Mutating a minibinder against an HTH marR-type domain-containing protein

The surface this binder covered was a mostly helical patch of an HTH marR-type domain-containing protein, with exposed tryptophans, a loop carrying methionine, valine and threonine, and a polar edge with several acidic side chains. The binder was a helical protein of 74 residues. All structures and outcomes here were computed, with each effect judged by comparing predicted interfaces, and nothing was measured.

Target sequence: MSEEREPIEVWRAMVETWKVWKKGVDKNLERINLGSTEYSILRYLTEEGSMPMVQMANNIMVTQGWITGLIDSMEGRKLVERTRSRDDRRVIELNITKEGSKVFERAKKVHLEYIENCIKHMDDETVNSTVKLLKDLRTNVENAEMPEIKLE

Starting binder: GIEAAIDYAIKEWPDDFEYLKKRYGEKNAREGFKSALIKAFGEDFDFDSVDAESLFSDPGNRFSFAFYLSNVTQ

The two are predicted to dock like this:
């Protein structure tokens, strides 16, 4: 009864879950020599197609300075390639290669199997309810106003 | 400024820095930490207006930096 509503615990649980789950995701993908950001780049290119380097940097929330080094590494592994845009030759487009697609398909399976293992104890109703709860929370947070700070 | 903030962040997250350094080299590892700082605090944030220790003493600032650092690591 006295613990029926502790809003700070929602925040704490979210943060702690993210930290632990992110570590597991990263460790799992490392087993196939792939970083989770590299996985995300391959996923974006697979699902959305070729795109400018600046758009990819925005998608993964890093600076262009950082992504250049990451892409150099991935290109050296033949996972991606850079080409000039046909519409604007000043724009460098990032493309997934055939080898990159093969690596992504393997990584997608490895990632899904890990996620399924993490939630294997939850029945379908619980999984669906959790997804809805988190989506609703995201919307509430996106629409939340910052409370006014009363200063003297 | 920002170089001092990078140096401080490296001392506070040494395992992440060593991971990036091994994988991408020291220069790129520093670029990664810089990326996380810029994304956490904004491109226009004045890193000369506060020392790095004070900046990172705020738990919210630490969480924001760690979040964006995770976009760089792994």
């Amino acid at each position: 009864m006295s613990e029926e509503r502790e809003p700070i615990e929602v925040w704490r649980a979210m943060v702690e879950t993210w930290k632990v789950w992110k570590k597991g995701v990263d460790k799992n993908l490392e087993r196939i020599n792939l970083g989770s950001t590299e996985y995300s780049i391959l996923r974006y290119l697979t699902e959305e197609g070729s795109m400018p380097m600046v758009q990819m940097a925005n998608n993964i929330m890093v600076t262009q300075g950082w992504i250049t080094g990451l892409i150099d590494s991935m290109e050296g592994r033949k996972l991606v390639e850079r080409t000039r845009s046909r519409d604007d030759r000043r724009v460098i487009e990032l493309n997934i290669t055939k080898e990159g697609s093969k690596v992504f398909e393997r990584a997608k399976k490895v990632h899904l199997e890990y996620i399924e293992n993490c939630i294997k104890h939850m029945d379908d109703e619980t999984v669906n309810s959790t997804v809805k709860l988190l989506k609703d929370l995201r919307t509430n947070v996106e629409n939340a106003e910052m409370p006014e700070i009363k200063l003297e | 400024g920002i170089e001092a903030a990078i140096d401080y962040a490296i001392k506070e997250w040494p395992d992440d820095f060593e991971y990036l350094k091994k994988r991408y080299g020291e220069k790129n590892a520093r670029e990664g930490f810089k990326s996380a700082l810029i994304k956490a605090f904004g491109e226009d944030f004045d890193f000369d207006s506060v020392d790095a220790e004070s900046l990172f003493s705020d738990p919210g600032n630490r969480f924001s930096f760690a979040f964006y650092l995770s976009n760089v690591t792994q």

Each trial was built on the template, meaning the best design up to that point, and compared with it. Mutations always refer to the binder, and target residues are marked as such.

Trial 1. T73S changed a residue in the binder's C-terminal tail that grazed target K22, S36 and T37. Predicted affinity improved over the starting design, and the variant became the template. S73 held no steady contact, while binder R23 gained a hydrogen bond to target N33 and binder Q74 lost a backbone pairing with target T37. Removing the branching methyl may have let the tail settle differently, but the contacts gave no clear explanation.

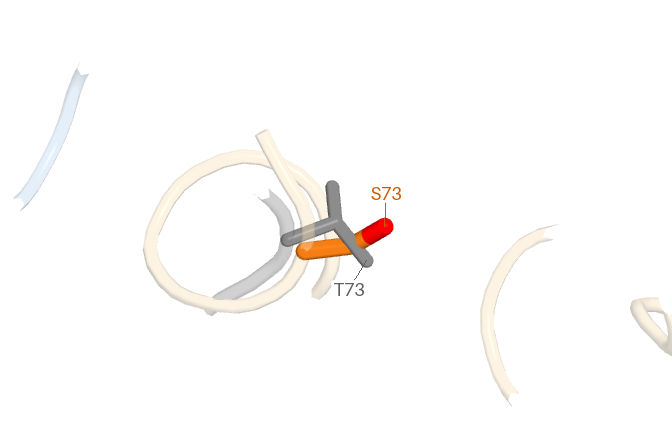
T73S with no target residue near enough to draw, in the close-up colours of gray for the old side chain, orange for the new and blue for the target. Only one of the repeated predictions is pictured each time, with dashes for its possible hydrogen bonds; the discussion ignores those that don't recur across predictions.

Trial 2. K39V/S70Q/N71W/Q74Y changed four contact positions. K39, in helix 3, lay against target M61, V62 and T63. In helix 5, S70 touched target W18 and the N71 backbone hydrogen-bonded to target T37, while Q74 rested on target D26. The variant was predicted to be worse than the template and was dropped. It could not be placed reliably on the target. Three larger side chains may have crowded the C-terminal end, though no single mutation could be blamed.

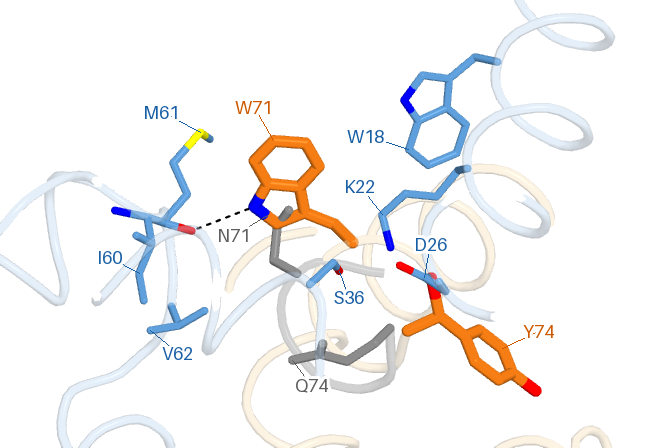
Q74Y and N71W with target W18, K22, D26, S36, I60, M61 and V62.

Trial 3. Q74R replaced the last residue, which leaned on target D26. With this mutation, the modelled complex seemed more tightly bound, and it was carried forward. R74 kept the D26 contact and made backbone hydrogen bonds with target S36 and T37. A positive side chain plausibly suited a region containing target D26, E30 and E38, although it formed no salt bridge in this model.

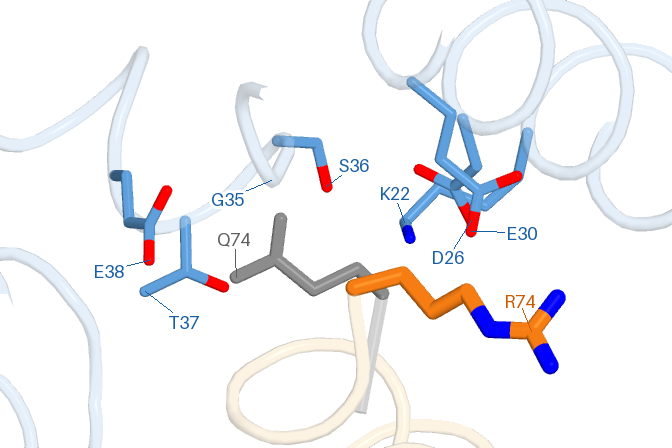
Q74R with target K22, D26, E30 and G35 through E38.

Trial 4. Y19F/E31M/F63I/F67I involved three binder helices. Y19 brushed target G35, E31 lay on target W66, F63 covered target W11 and V15, and F67 sat against target W18. Predicted affinity fell far below the template's, so the set was discarded. No dependable binding mode emerged. Swapping both helix 5 rings for isoleucine might have loosened the packing on the tryptophans, but the other two mutations could also have contributed.

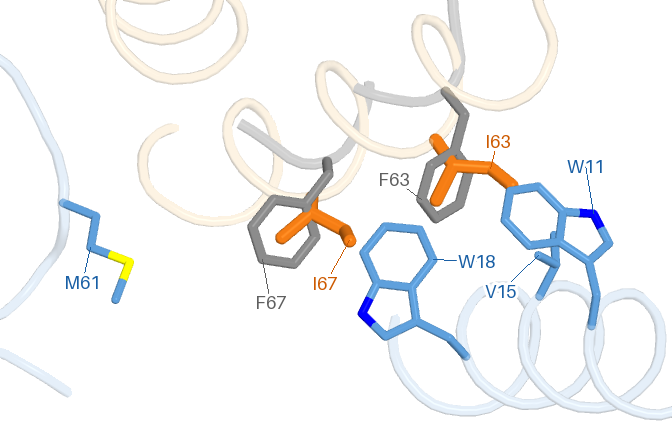
F63I and F67I with target W11, V15, W18 and M61.

Trial 5. G32Y put a large ring in helix 3, where the glycine had only just reached target W66. The prediction came out far worse than for the template, which stayed unchanged. The complex no longer had a trustworthy geometry. The likeliest reading was that glycine left room for the helix to approach W66, and tyrosine did not fit that space.

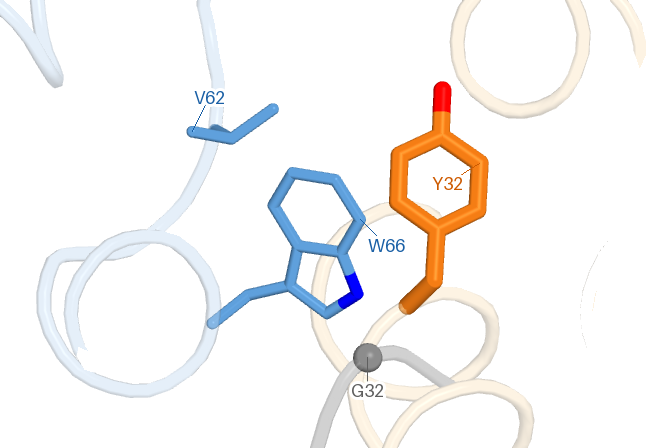
G32Y with target V62 and W66.

Trial 6. N28L changed another helix 3 residue, one in glancing contact with target W66 and G69. The modelled complex seemed about as tightly bound as before, and the mutation was not kept. Leucine packed against both residues, but binder K39 lost touch with target T63 and binder R74 lost its backbone pairing with target T37. The local gain may have been cancelled by those losses.

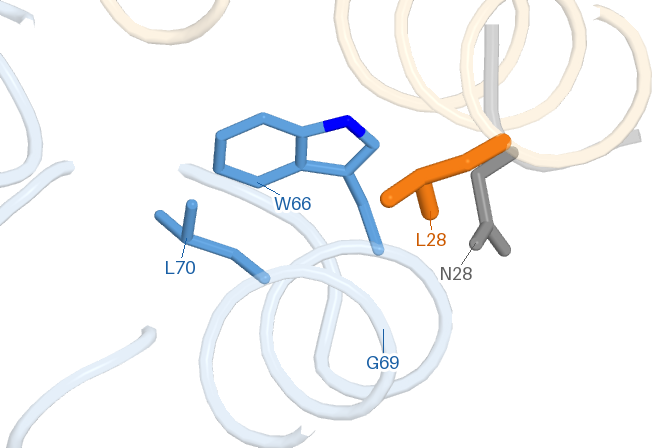
N28L with target W66, G69 and L70.

Trial 7. D16K/Y24F/K39Y/F63V combined one position lacking steady target contact, D16, with three in the interface. Y24, in helix 2, hydrogen-bonded to target E38 and packed against target W66, L70 and S73. K39 lay along target M61 to T63, and F63 covered target W11 and V15. Predicted affinity improved greatly, making this the new template. F24 gave up the hydrogen bond and sat on target W66, G69 and L70. Y39 kept the loop contacts and added a hydrogen bond to the backbone of target V62, V63 still reached target W11 and V15, and K16 made no steady contact.

The polar edge also rearranged. Binder R23 let go of target N33 and E38, binder R74 now engaged both, and binder N71 gained a hydrogen bond to the backbone of target I60. Tyrosine plausibly suited the loop by offering both a flat face and a hydrogen bond, and losing the hydroxyl at 24 may have freed E38 for R74. The credit belonged to the four mutations together, since none was tested alone.

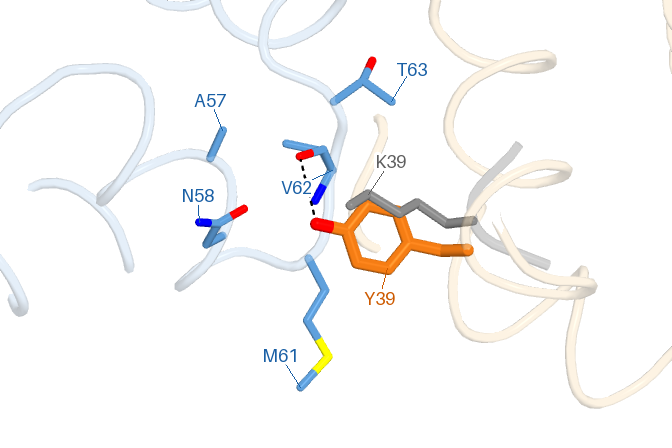
K39Y with target A57, N58, M61, V62 and T63.

Trial 8. Y39E/A66N/F67Q/N71L altered the loop contact and helix 5. Y39 held target M61 to T63, A66 skimmed target W18 while F67 packed against it, and N71 hydrogen-bonded to target T37 and I60. The computed result was far worse, and the template stood. The binder's position became uncertain. Polar groups probably made poor partners for the nonpolar faces of M61 and W18, and leucine had no side-chain hydrogen bond to offer.

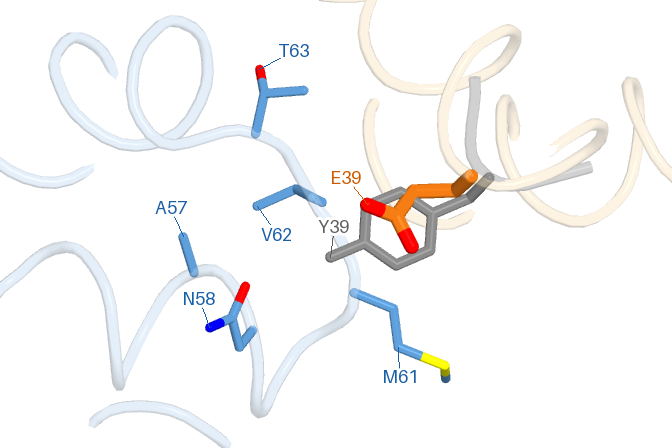
Y39E with target A57, N58, M61, V62 and T63.

Trial 9. E53A removed a charge from helix 4, at a position with no steady target contact. The complex was predicted to be much more loosely bound, and the mutation was rejected. No reliable placement was found. The contacts did not explain this, and an effect on the binder's own fold or overall charge was only a guess.

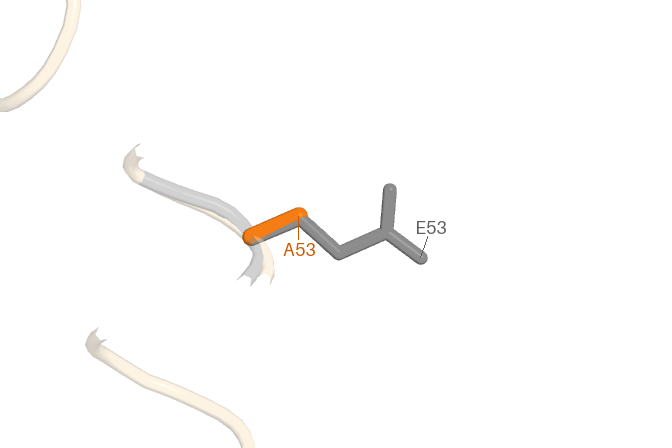
E53A laid onto the earlier design's pose, with no target residue near enough to draw.

Trial 10. F24Y/Y39M/V63F/S73T restored three starting residues and put methionine at 39. In the template, F24 lay on target W66, G69 and L70, Y39 on target M61 to T63, and V63 on target W11 and V15, while S73 by now hydrogen-bonded to target T37. Predicted affinity dropped sharply, and none of this was retained. The model could not settle on a docked arrangement. The three restored residues had coexisted in the starting complex, so methionine or the new combination may have been responsible.

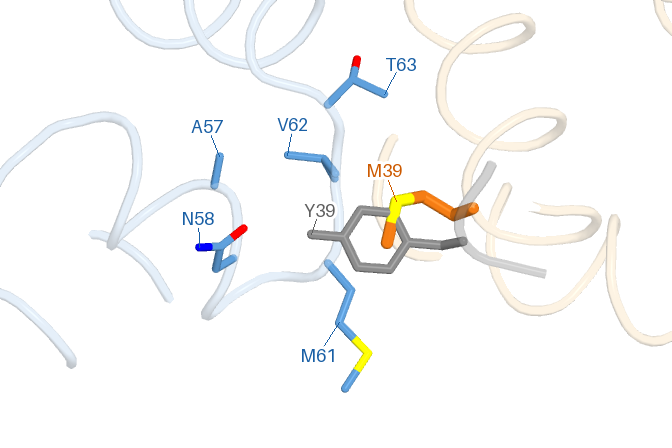
Y39M with target A57, N58, M61, V62 and T63.

Trial 11. F67L swapped the ring that packed against target W18 for an aliphatic side chain. The variant was computed to be worse than the template, so phenylalanine stayed. L67 still touched W18, and binder R74 even gained a salt bridge to target E30. A broad aromatic face probably matched the indole better than leucine did, which showed that keeping a contact need not preserve its quality.

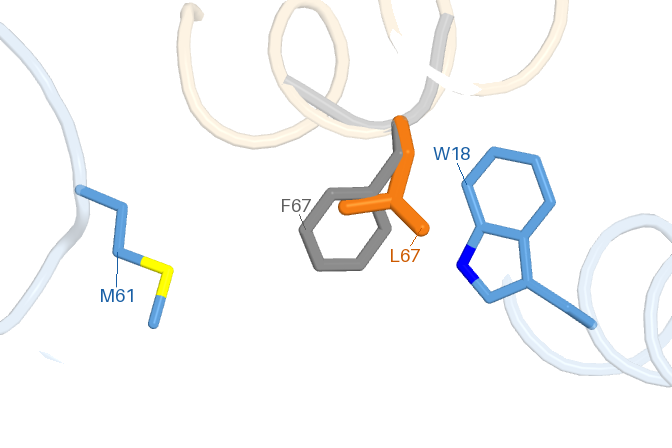
F67L with target W18 and M61.

Trial 12. R74Q returned the last residue to glutamine. The arginine had hydrogen-bonded to the side chain and backbone of target N33, and held target E38 by a salt bridge and backbone pairing, despite the like charge of target R77 nearby. With R74Q, the modelled complex seemed far more loosely bound, and arginine was kept. Q74 merely rested on target D26 and G35, and binder R23 resumed its salt bridge to E38. That replacement apparently could not make up for the lost network around the tail.

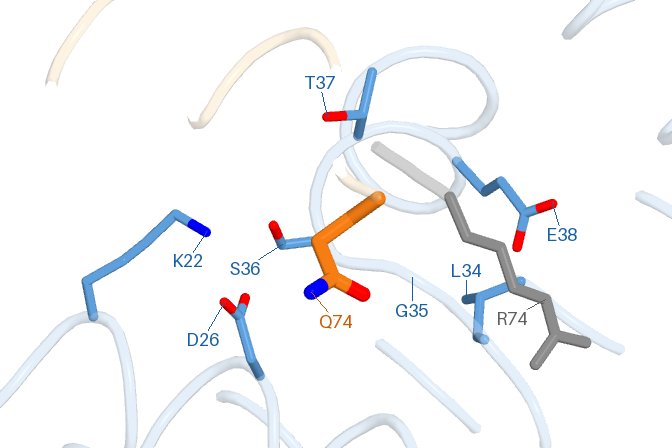
R74Q with target K22, D26 and L34 through E38.

Trial 13. F24L/E31R/V72I/R74H changed the surroundings of target W66 along with the terminal residue. F24 and V72 packed against that tryptophan, E31 grazed it and target G65, and R74 gripped target N33 and E38. Predicted affinity was greatly diminished, leaving the template in place. The resulting pose was too uncertain to read. Histidine, shorter and mostly neutral, was unlikely to replace arginine, and the other mutations may have added to the loss.

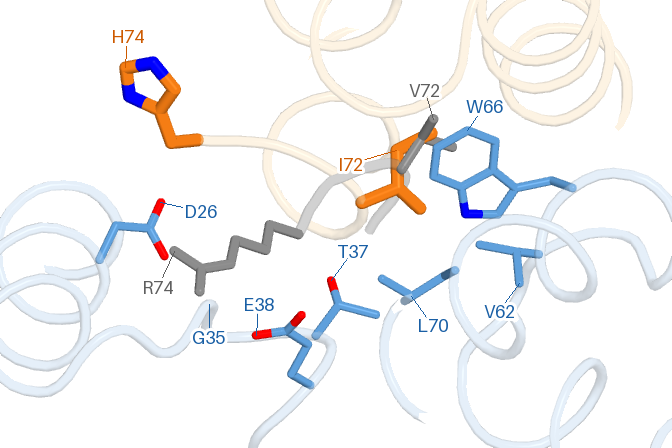
R74H and V72I laid onto the earlier design's pose, with target D26, G35, T37, E38, V62, W66 and L70.

Trial 14. Y39V/F67L/V72M/R74T reached across the interface, where Y39 met target M61 to T63, F67 met target W18, V72 met target W66 and R74 met target N33 and E38. The prediction was far worse than the template's, and the variant was set aside. No convincing complex was obtained. This agreed with the separate costs of F67L and of losing the arginine, but said little about V39 or M72 individually.

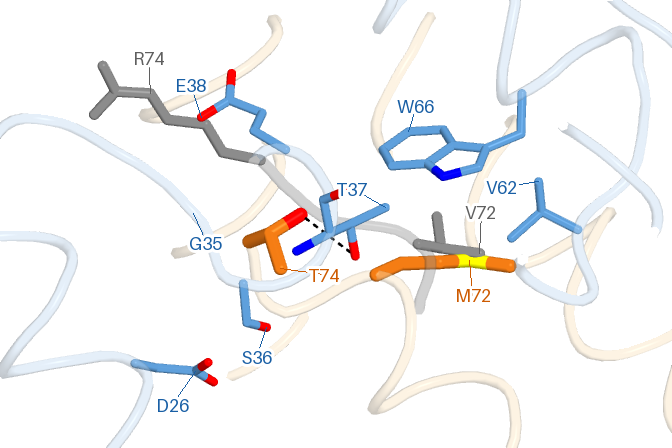
R74T and V72M with target D26, G35 through E38, V62 and W66.

Trial 15. F24Y/Y68F/S73T/R74Q restored three starting residues and removed the hydroxyl from Y68, which packed on target M61. F24 had covered target W66, G69 and L70, S73 had hydrogen-bonded to target T37, and R74 had held target N33 and E38. The modelled complex seemed much more loosely bound and was not adopted. Y24 regained its hydrogen bond to target E38, binder R23 again paired with that glutamate, and F68 still touched target M61. However, T73 had no steady contact and Q74 only lay on target D26 and G35. R74Q alone had caused a large predicted loss, so it could have been enough to explain this one.

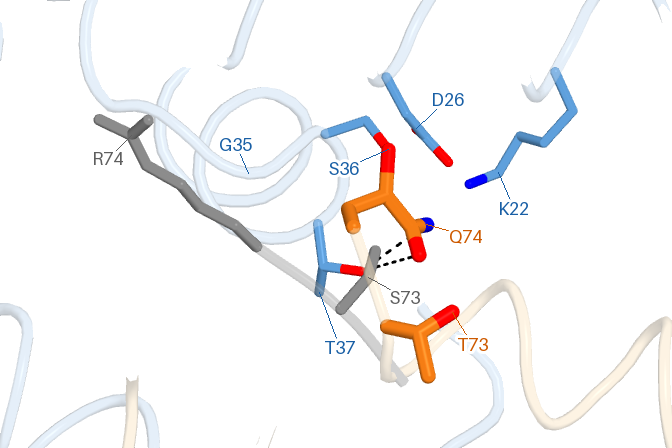
R74Q and S73T, with the old binder laid onto the new pose, beside target K22, D26, G35, S36 and T37.

Trial 16. S64L enlarged a helix 5 residue that had no steady target contact. Predicted affinity stayed about level with the template's, and the mutation was left out. Leucine found no lasting partner either, presumably because this position did not face the target closely enough.

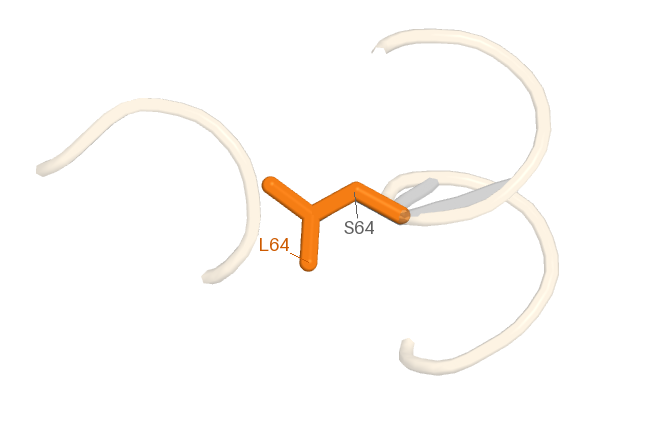
S64L, with no target residue near enough to draw.

Trial 17. S54E added a negative charge to helix 4, where the serine made no lasting contact with the target. The computed outcome was roughly equivalent, so the template kept its serine. E54 also stayed clear of the target, which probably explained the tolerance.

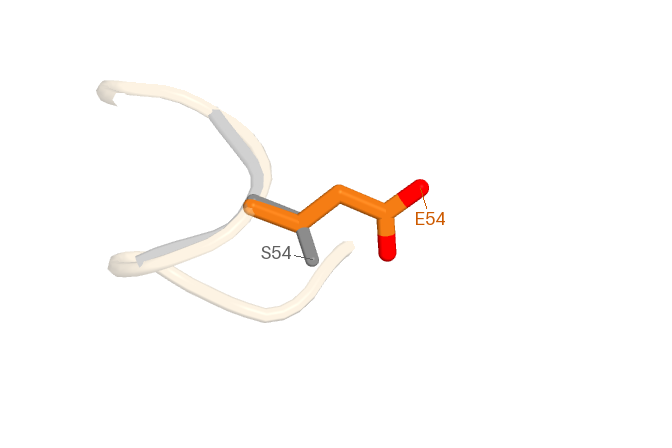
S54E, with no target residue near enough to draw.

Trial 18. L20I/N28H/Y39A/V72L changed three neighbours of target W66, with L20 and V72 packed against it and N28 brushing it and target G69. It also shortened Y39, which lay on target M61 to T63. The complex was predicted to be far more loosely bound, and the set was abandoned. The binder could not be positioned with any certainty. Alanine probably left the loop uncovered, though reshaping the W66 site may have mattered as well.

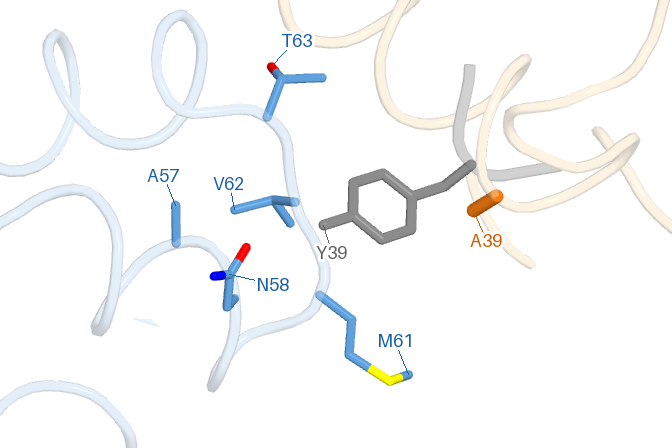
Y39A with target A57, N58, M61, V62 and T63.

Trial 19. L20Q put a polar amide in helix 2, where the leucine packed against target W66. Predicted affinity diminished relative to the template, and leucine was retained. Q20 only skimmed the tryptophan. Binder N28 gained hydrogen bonds to W66 and binder V72 reached target V62, but binder Y39 lost its packing on target T63. The new contacts seemingly did not repay the loss of nonpolar cover on the indole.

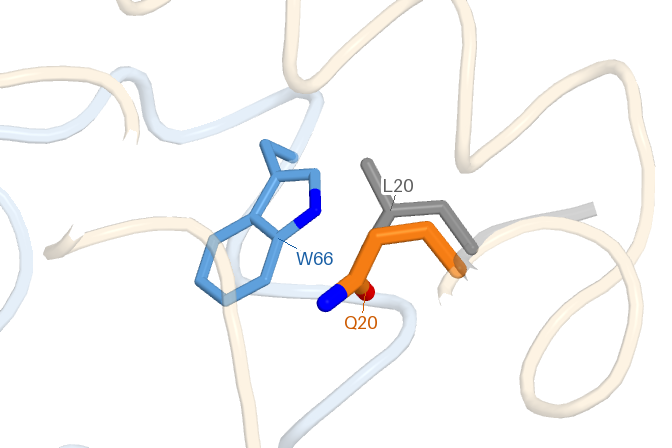
L20Q with target W66.

The best design overall came from trial 7 and carried D16K/Y24F/K39Y/F63V/T73S/Q74R. It had a confidently modelled interface and was predicted to bind far better than the starting design.

Final binder: GIEAAIDYAIKEWPDKFEYLKKRFGEKNAREGFKSALIYAFGEDFDFDSVDAESLFSDPGNRVSFAFYLSNVSR

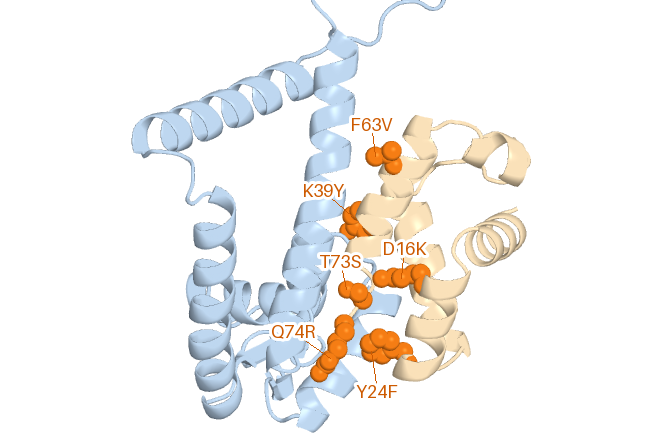
The whole final complex, with the target pale blue, the binder pale orange and the side chains that differ from the start as orange spheres.

For this target, the predictions favored nonpolar cover on the tryptophans. Binder L20, F24 and V72 surrounded target W66, with leucine preferred to glutamine at 20. On target W18, phenylalanine at binder 67 was preferred to leucine, while valine at binder 63 sufficed for target W11 and V15.

The target's M61 to T63 loop was held by binder S35, I38, Y39 and Y68. The favored design had tyrosine at 39, providing packing and a hydrogen bond to the target backbone, although that position was only ever changed alongside others. At the polar edge, the predictions favored serine at binder 73 and, most clearly, arginine at 74, whose long, positive side chain suited target N33 and E38. Binder N71 added hydrogen bonds to target T37 and I60.

The predictions argued against a bulky ring at binder G32, a polar replacement for L20, and losing the F67 ring or the R74 charge. They also disfavored alanine at binder E53, for reasons the interface did not reveal. Extra hydrophobic bulk at binder 28 or 64, or a negative charge at 54, brought no predicted gain.